# Exploring a minibinder against a Pseudomonadota monooxygenase

Target, a monooxygenase from Pseudomonadota: MFIAIVQIPMPGQRTKEQAISGAMNTAPQYLGMKGLLRKDYLNSDEGGGGIYQWESRAAAEAWYNDDWWQMMESRYGVRPTLTFYDSFFTVDNLAGTCLIDGEPVKSGS

Starting binder, an 86-residue minibinder: MEEELTPEEKEMRELMERAIRNPSEDPFEEFRKNKKAAKKVMRELRKLGSFDIDSPEVVIKSYELLKDIPPEEAEAILRAVFAFGI

Here is the predicted structure of the unmutated complex.
Amino acid sequence: MFIAIVQIPMPGQRTKEQAISGAMNTAPQYLGMKGLLRKDYLNSDEGGGGIYQWESRAAAEAWYNDDWWQMMESRYGVRPTLTFYDSFFTVDNLAGTCLIDGEPVKSGS
Amino acid sequence: MEEELTPEEKEMRELMERAIRNPSEDPFEEFRKNKKAAKKVMRELRKLGSFDIDSPEVVIKSYELLKDIPPEEAEAILRAVFAFGI
């Protein structure tokens, strides 16, 4: 899997309810988006962000283009940070398995 | 909250709800077509401190910004505005 971590400083405090409401206003764009496997919306006292699981580097780079940067700066007043990671191995206790590049590992490897 | 909005402002909230529920298949193309207006809406809502359409202040500000624009064009601008949240 290919992971993008986006972080921004967000002035002021957000309640849980405000964070959920804001996420619900943007979630329809991401729900069903081709190439995006999962997005976690992140909140902290020092800022917000997102963890995005992409099918590939190409899918992520198609999203985080020059227009994306312009819109982020317009919306938040600052440029977010964006960091890419390859995630070759996952422990998924919700599924009860490990994943190699998102595929379940068979027992007795 | 409905008691705080005029009929025209309630229509703006309905337009915003439609834009959120019906995102563009190509949000970048929609942004490019509506760049100046979308960036202005984003800046004004950022100055207001909220993008929450359940807030009367957000709806009123959006109405002020978009009231003189045909509804179809305003909806496209709003789709661009809401496509790019984190």

The site on the target is mostly helical. One stretch presents Ser21, Asn25, Pro28, Gln29 and Tyr30. Another offers the nonpolar surfaces of Trp63, Trp68, Met71 and Met72 alongside Asp67, Gln70, Ser74, Arg75 and Tyr76. Strand residues, including Val6, Ile8 and Gly49, complete it. The binder meets this surface mainly with its second helix, nearby loops and C-terminal tail.

Every structure and binding outcome here is computed, not measured. Each round makes substitutions in the baseline, the best binder so far, and is compared with it.

Round 1. S62V replaces a serine in the binder's third helix that has no lasting contact with the target. The variant comes out level in the prediction, so the baseline stays. Val62 makes no lasting contact either, and the position is probably too remote for the added nonpolar surface to matter.

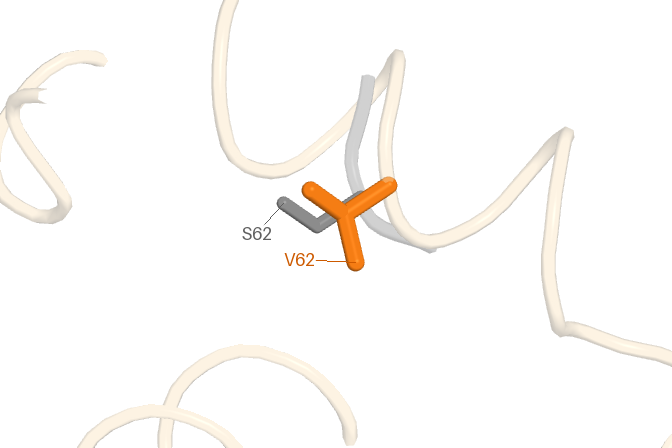
S62V, with no target residue near enough to draw; in close-ups the old side chain is gray, the new one orange and target residues blue. In every panel, a dashed line is a polar contact in that particular model; the discussion ignores those that don't recur across predictions.

Round 2. M42F+D52P changes the binder's Met42, which lies in helix 2 against the target's Met71, Ser74 and Arg75, and loop residue Asp52, which hydrogen-bonds to the target's Ser21. The prediction shows about a tie, and neither is kept. Phe42 retains Ser74 and Arg75 but loses Met71, while Pro52 simply rests on Ser21. That hydrogen bond seems dispensable, although opposing effects could cancel.

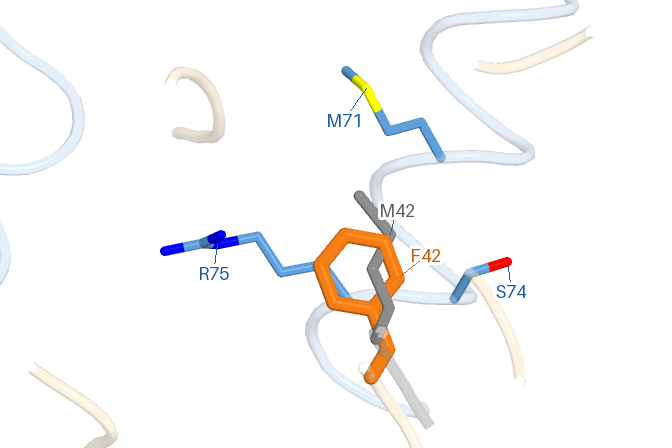
M42F beside the target's Met71, Ser74 and Arg75.

Round 3. I20T puts a smaller, polar side chain in the binder's first helix, where isoleucine leans on the target's Asn25 and Pro28. Predicted binding is essentially unchanged, and isoleucine stays. Thr20 only grazes those residues, so close packing here may be optional, at least with a side chain that keeps isoleucine's branched shape.

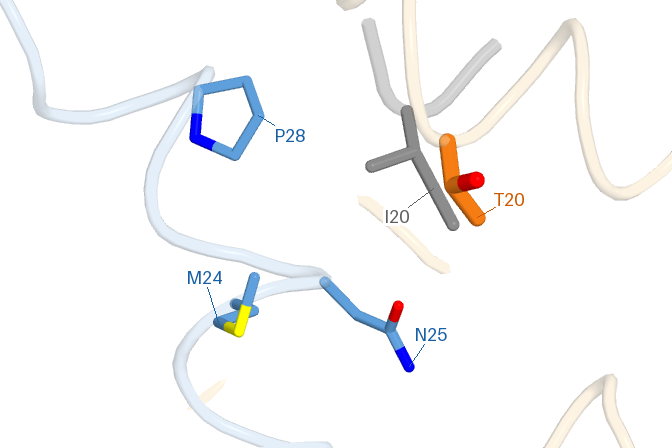
I20T with the target's Met24, Asn25 and Pro28.

Round 4. P27N+R43L alters two residues of the binder's helix 2: Pro27 sits against the target's Gln29 and Trp63, and Arg43 just brushes the target's Ser74. The pair comes out far behind in the prediction. No reliable bound arrangement emerges, so there are no new contacts to read. Losing the proline is the likelier cause, given its closer contact, but the substitutions are not separated.

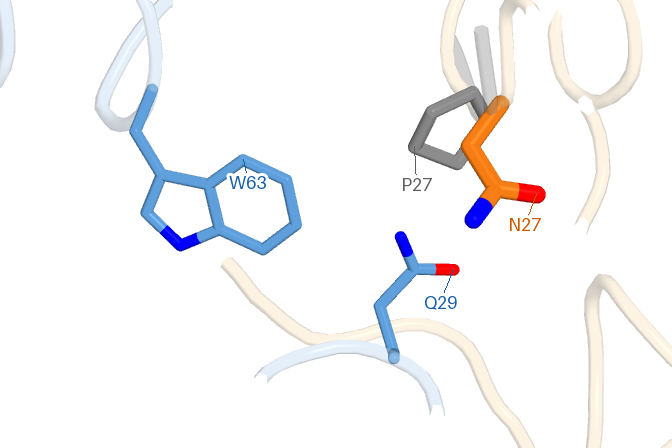
P27N laid onto the baseline's pose, with the target's Gln29 and Trp63.

Round 5. F51Y adds a hydroxyl to a binder loop residue whose ring lies on the target's Arg75 and whose backbone hydrogen-bonds to the target's Asn25. It finishes about even in the prediction and is not adopted. Tyr51 still covers Arg75 and bonds to that residue's backbone, but the Asn25 bond disappears, as does packing between the binder's Arg46 and Arg75. The gains and losses plausibly balance.

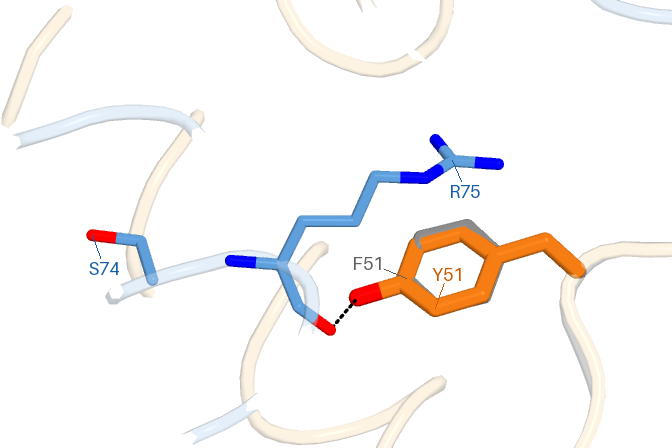
F51Y next to the target's Ser74 and Arg75.

Round 6. R32H replaces the binder's Arg32, in helix 2, which packs against the target's Asp67 and forms a salt bridge with it. Histidine comes out behind in the prediction. It still touches Asp67 and hydrogen-bonds to it, but the salt bridge is gone. A short, mostly neutral side chain is probably a poorer partner for the carboxylate than a long, positive one.

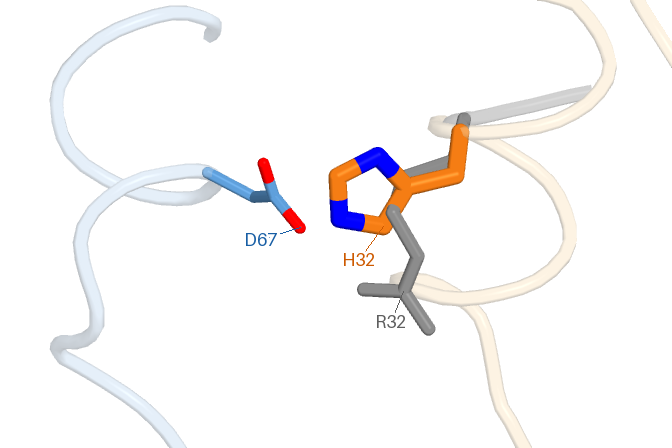
R32H facing the target's Asp67.

Round 7. S24N enlarges a binder loop residue that only skims the target's Gln29. This variant comes out ahead in the prediction and becomes the baseline. Asn24 itself still only skims Gln29. Elsewhere, the backbone of the binder's Phe84 gains a hydrogen bond to the target's Arg75, while the binder's Ile20, Phe31 and Phe82 each lose some packing. The contacts do not clearly explain the gain; asparagine may favor a useful loop shape.

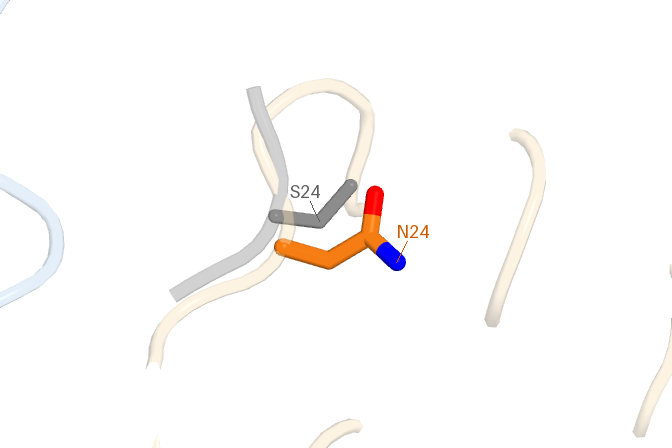
S24N, with no target residue close enough to be drawn.

Round 8. V81A trims a valine in the binder's fourth helix whose backbone hydrogen-bonds to the target's Arg75. The prediction puts it behind the new baseline. Ala81 has only glancing contact with the target's Met71 and Arg75, and the binder's Phe84 comes off the target's Trp68, though some contacts form elsewhere. Alanine has the same backbone groups, so the effect is probably indirect, through how the helix and tail settle.

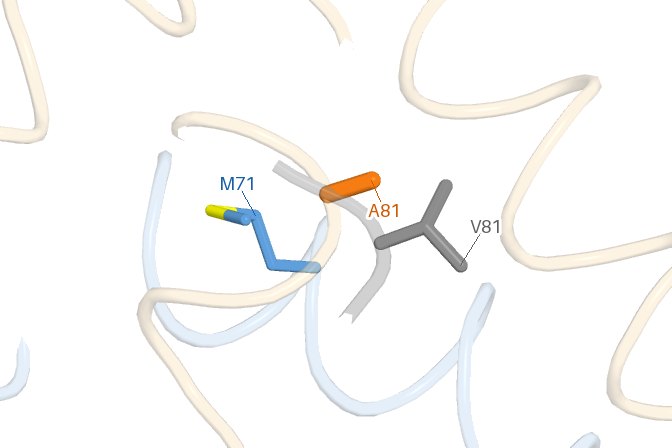
V81A near the target's Met71.

Round 9. A83L adds bulk in the binder's tail, where alanine lightly touches the target's Asn25, Thr26 and Gln29. It comes out behind in the prediction. Leu83 also reaches the target's Pro28, but all its contacts remain slight, and the binder's Phe84 again loses Trp68. The larger side chain may displace its neighbor without finding good packing of its own.

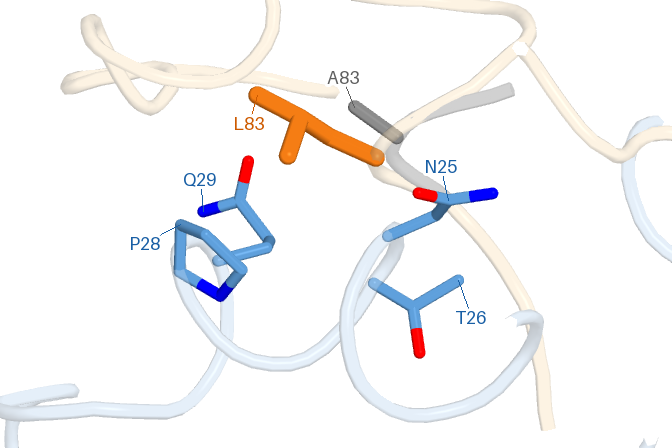
A83L among the target's Asn25, Thr26, Pro28 and Gln29.

Round 10. R32Y returns to the binder arginine that pairs with the target's Asp67. In the prediction, tyrosine falls far behind. Its ring rests on Asp67 with neither a salt bridge nor a hydrogen bond, and the binder's Phe31 loses the target's Gln70. With round 6, this suggests an order: a positive charge is best, a neutral hydrogen bond is poorer, and packing alone is poorest.

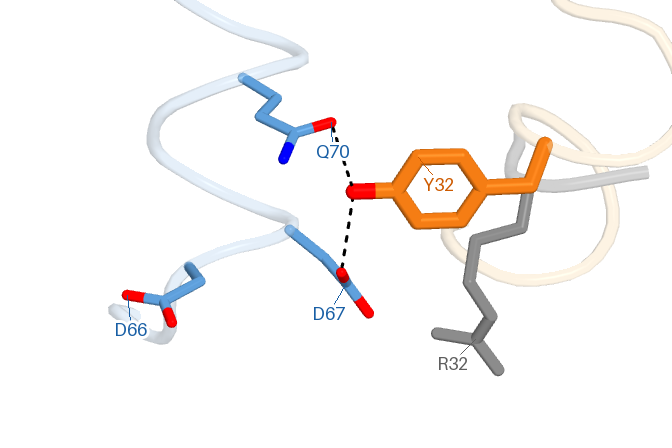
R32Y with the target's Asp66, Asp67 and Gln70.

Round 11. F31H+F82K changes the binder's Phe31, in helix 2 against the target's Gln70 and Met71, and Phe82, in helix 4 and only loosely near the target's Asn25, Thr26 and Arg75. The variant lands far behind in the prediction, with no dependable placement on the target. Histidine may suit the methionine surface poorly, or lysine may disrupt the binder's own packing; either or both could be responsible.

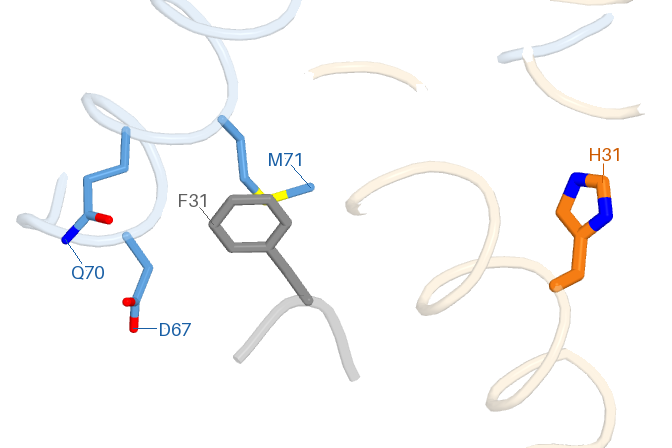
F31H laid onto the baseline's pose, with the target's Asp67, Gln70 and Met71.

Round 12. I53K introduces a charge at a binder loop position that packs against the target's Asn25. The prediction has it behind. Lys53 keeps that contact, and the backbone of the binder's Asn24 even gains a hydrogen bond to the target's Gln29. These contacts do not account for the loss; perhaps isoleucine helps hold the loop in shape.

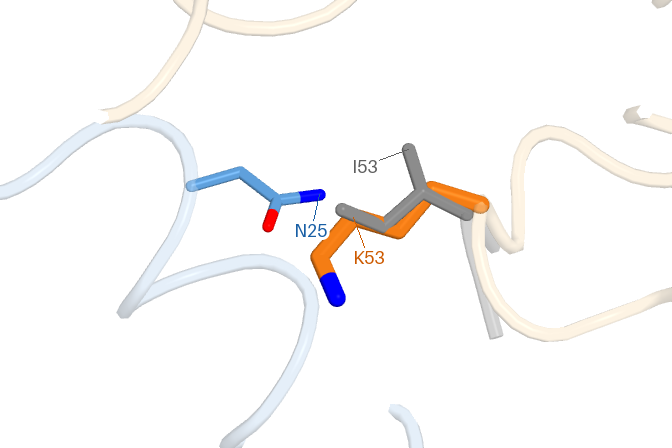
I53K beside the target's Asn25.

Round 13. I20A shortens the binder's Ile20, which in this baseline rests on the target's Asn25. Alanine comes out far behind in the prediction. It has no lasting target contact, and the pose shifts: the binder's Leu15 moves onto the target's Met24, Ala27 and Pro28, while the binder's Pro23 leaves Pro28 and Gln29. Since threonine was tolerated on the earlier baseline, the position may need some bulk more than strict hydrophobicity.

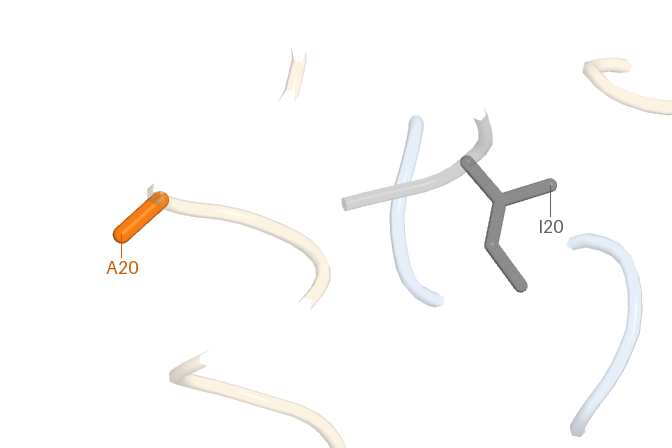
I20A with the old binder laid onto the new pose, and no target residue close enough to draw.

Round 14. I86G removes the binder's last side chain, which nestles among the target's Val6, Ile8, Gly49, Met72, Tyr76 and Pro80, while its backbone hydrogen-bonds to Tyr76. The result is behind in the prediction. Gly86 keeps the Tyr76 bond and adds backbone bonds to the target's Gly50 and Tyr52, but the packing is lost. Extra hydrogen bonds apparently cannot make up for emptying a hydrophobic pocket.

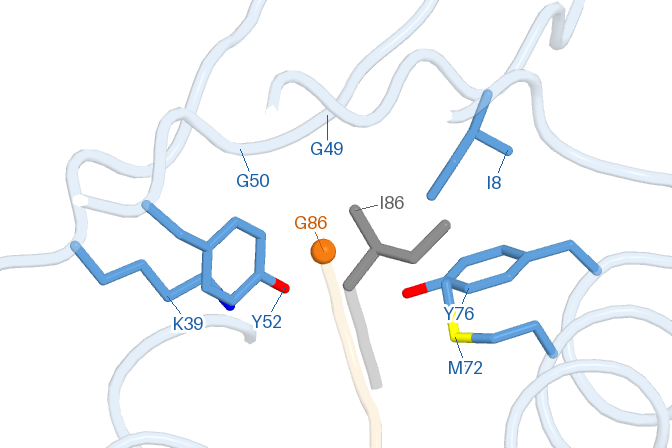
I86G amid the target's Ile8, Lys39, Gly49, Gly50, Tyr52, Met72 and Tyr76.

Round 15. F28D+D52E changes the binder's Phe28, which extends from helix 2 across the target's Trp63, Asn65, Asp67, Trp68 and Met71, and Asp52, now only grazing the target's Ser21. Together they come out far behind in the prediction, and no trustworthy pose is found. F28D is the likelier cause, though not isolated: it strips a ring from a largely nonpolar patch and puts negative charge near Asp67.

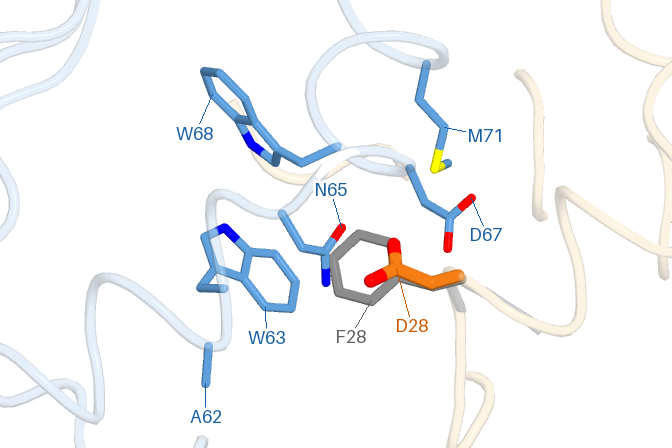
F28D laid onto the baseline's pose, with the target's Trp63, Asn65, Asp67, Trp68 and Met71.

Round 16. P27Q changes only the binder proline that meets the target's Gln29 and Trp63. Glutamine ends up behind in the prediction. It touches the same residues, so the contacts alone give no explanation. Proline may stiffen the start of helix 2 or fit more snugly against tryptophan, either of which would also agree with round 4.

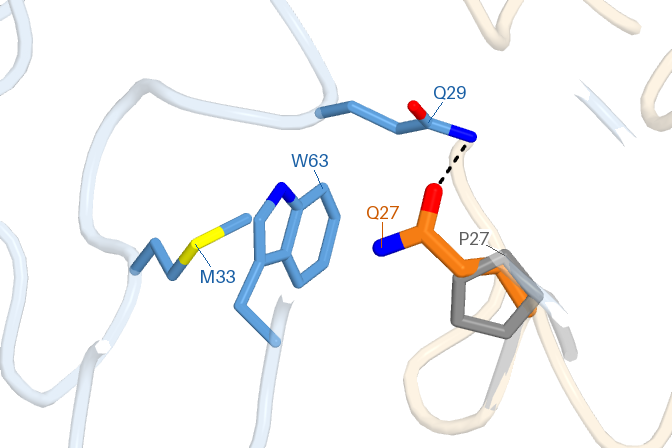
P27Q with the target's Gln29, Met33 and Trp63.

Round 17. V58T+A80L changes the binder's Val58, in helix 3 with no lasting target contact, and Ala80, in helix 4 and just within reach of the target's Met71. The pair comes out ahead in the prediction, and both enter the baseline. Thr58 stays clear of the target, while Leu80 packs against Met71. The binder's Phe31 regains the target's Asp67, although the backbone bonds from the binder's Val81 and Phe84 to the target's Arg75 are lost. Better nonpolar cover of Met71 is a plausible reason, but neither substitution is tested alone.

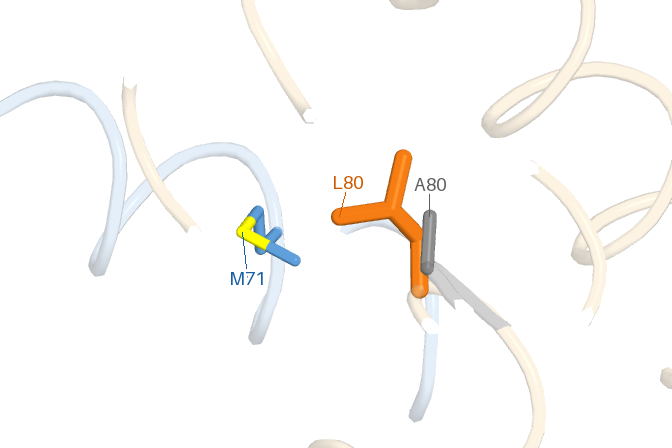
A80L next to the target's Met71.

Round 18. R46Y replaces an arginine in the binder's helix 2 that hydrogen-bonds to the backbone of the target's Ser74 and lies along Arg75, Tyr76 and Gly77. The prediction places it behind. Tyr46 keeps Tyr76 and Gly77 but loses Arg75 and the hydrogen bond, and some new packing elsewhere does not compensate. A flexible arginine probably reaches the backbone carbonyl at this helix end more easily than a rigid ring.

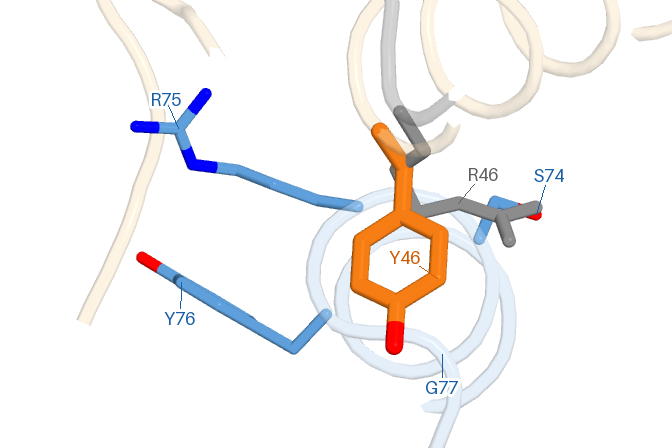
R46Y with the target's Ser74, Arg75, Tyr76 and Gly77.

Round 19. F51E+I53G alters the binder loop in which Phe51 covers the target's Arg75 and Ile53 now only brushes the target's Asn25. This variant comes out far behind in the prediction. Glu51 merely grazes the target's Asn25, Arg75 and Tyr76, forming no salt bridge, and Gly53 makes no lasting contact. The backbone bonds to Arg75 lost in round 17 return, to no avail. Losing the ring, loosening the loop, or both could explain the drop.

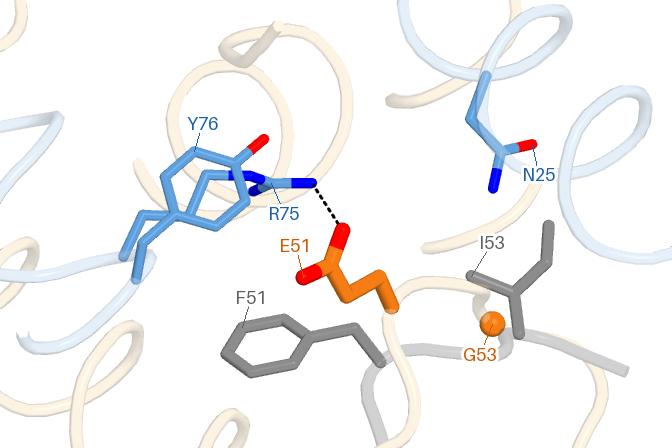
F51E+I53G near the target's Asn25, Arg75 and Tyr76.

The best design overall comes from round 17 and carries S24N+V58T+A80L. It comes out far ahead of the starting binder in the prediction, with a confidently modelled interface.

Final binder: MEEELTPEEKEMRELMERAIRNPNEDPFEEFRKNKKAAKKVMRELRKLGSFDIDSPETVIKSYELLKDIPPEEAEAILRLVFAFGI

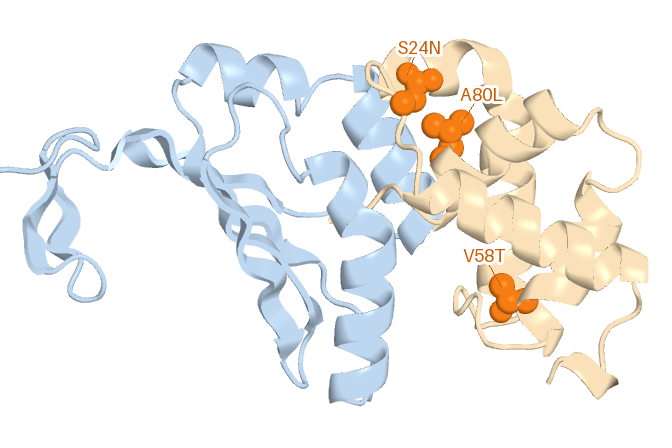
The final complex, with the target pale blue, the binder pale orange and side chains that differ from the start as orange spheres.

For this target, the predictions favor broad nonpolar cover of Trp63, Trp68, Met71 and Met72. The binder supplies it with Phe28, Phe31, Leu80 and Phe84, although the first three were changed only in pairs and Phe84 was never substituted. A hydrophobic side chain at binder position 86 is favored for the pocket by the target's Val6 and Ile8. At the polar edges, the predictions prefer the binder's Arg32 for a salt bridge to the target's Asp67, and its Arg46 for a hydrogen bond to the target's Ser74 backbone. Phenylalanine and tyrosine at binder position 51 serve about equally against the target's Arg75.

Within the binder, the predictions also favor Asn24, Pro27, Val81, Ile53 over lysine, a small residue at 83 and more bulk than alanine at 20, perhaps because these position the contacting segments. They argue against replacing the interface rings with polar or charged groups, swapping either key arginine for a ring, or giving up buried packing for extra backbone hydrogen bonds.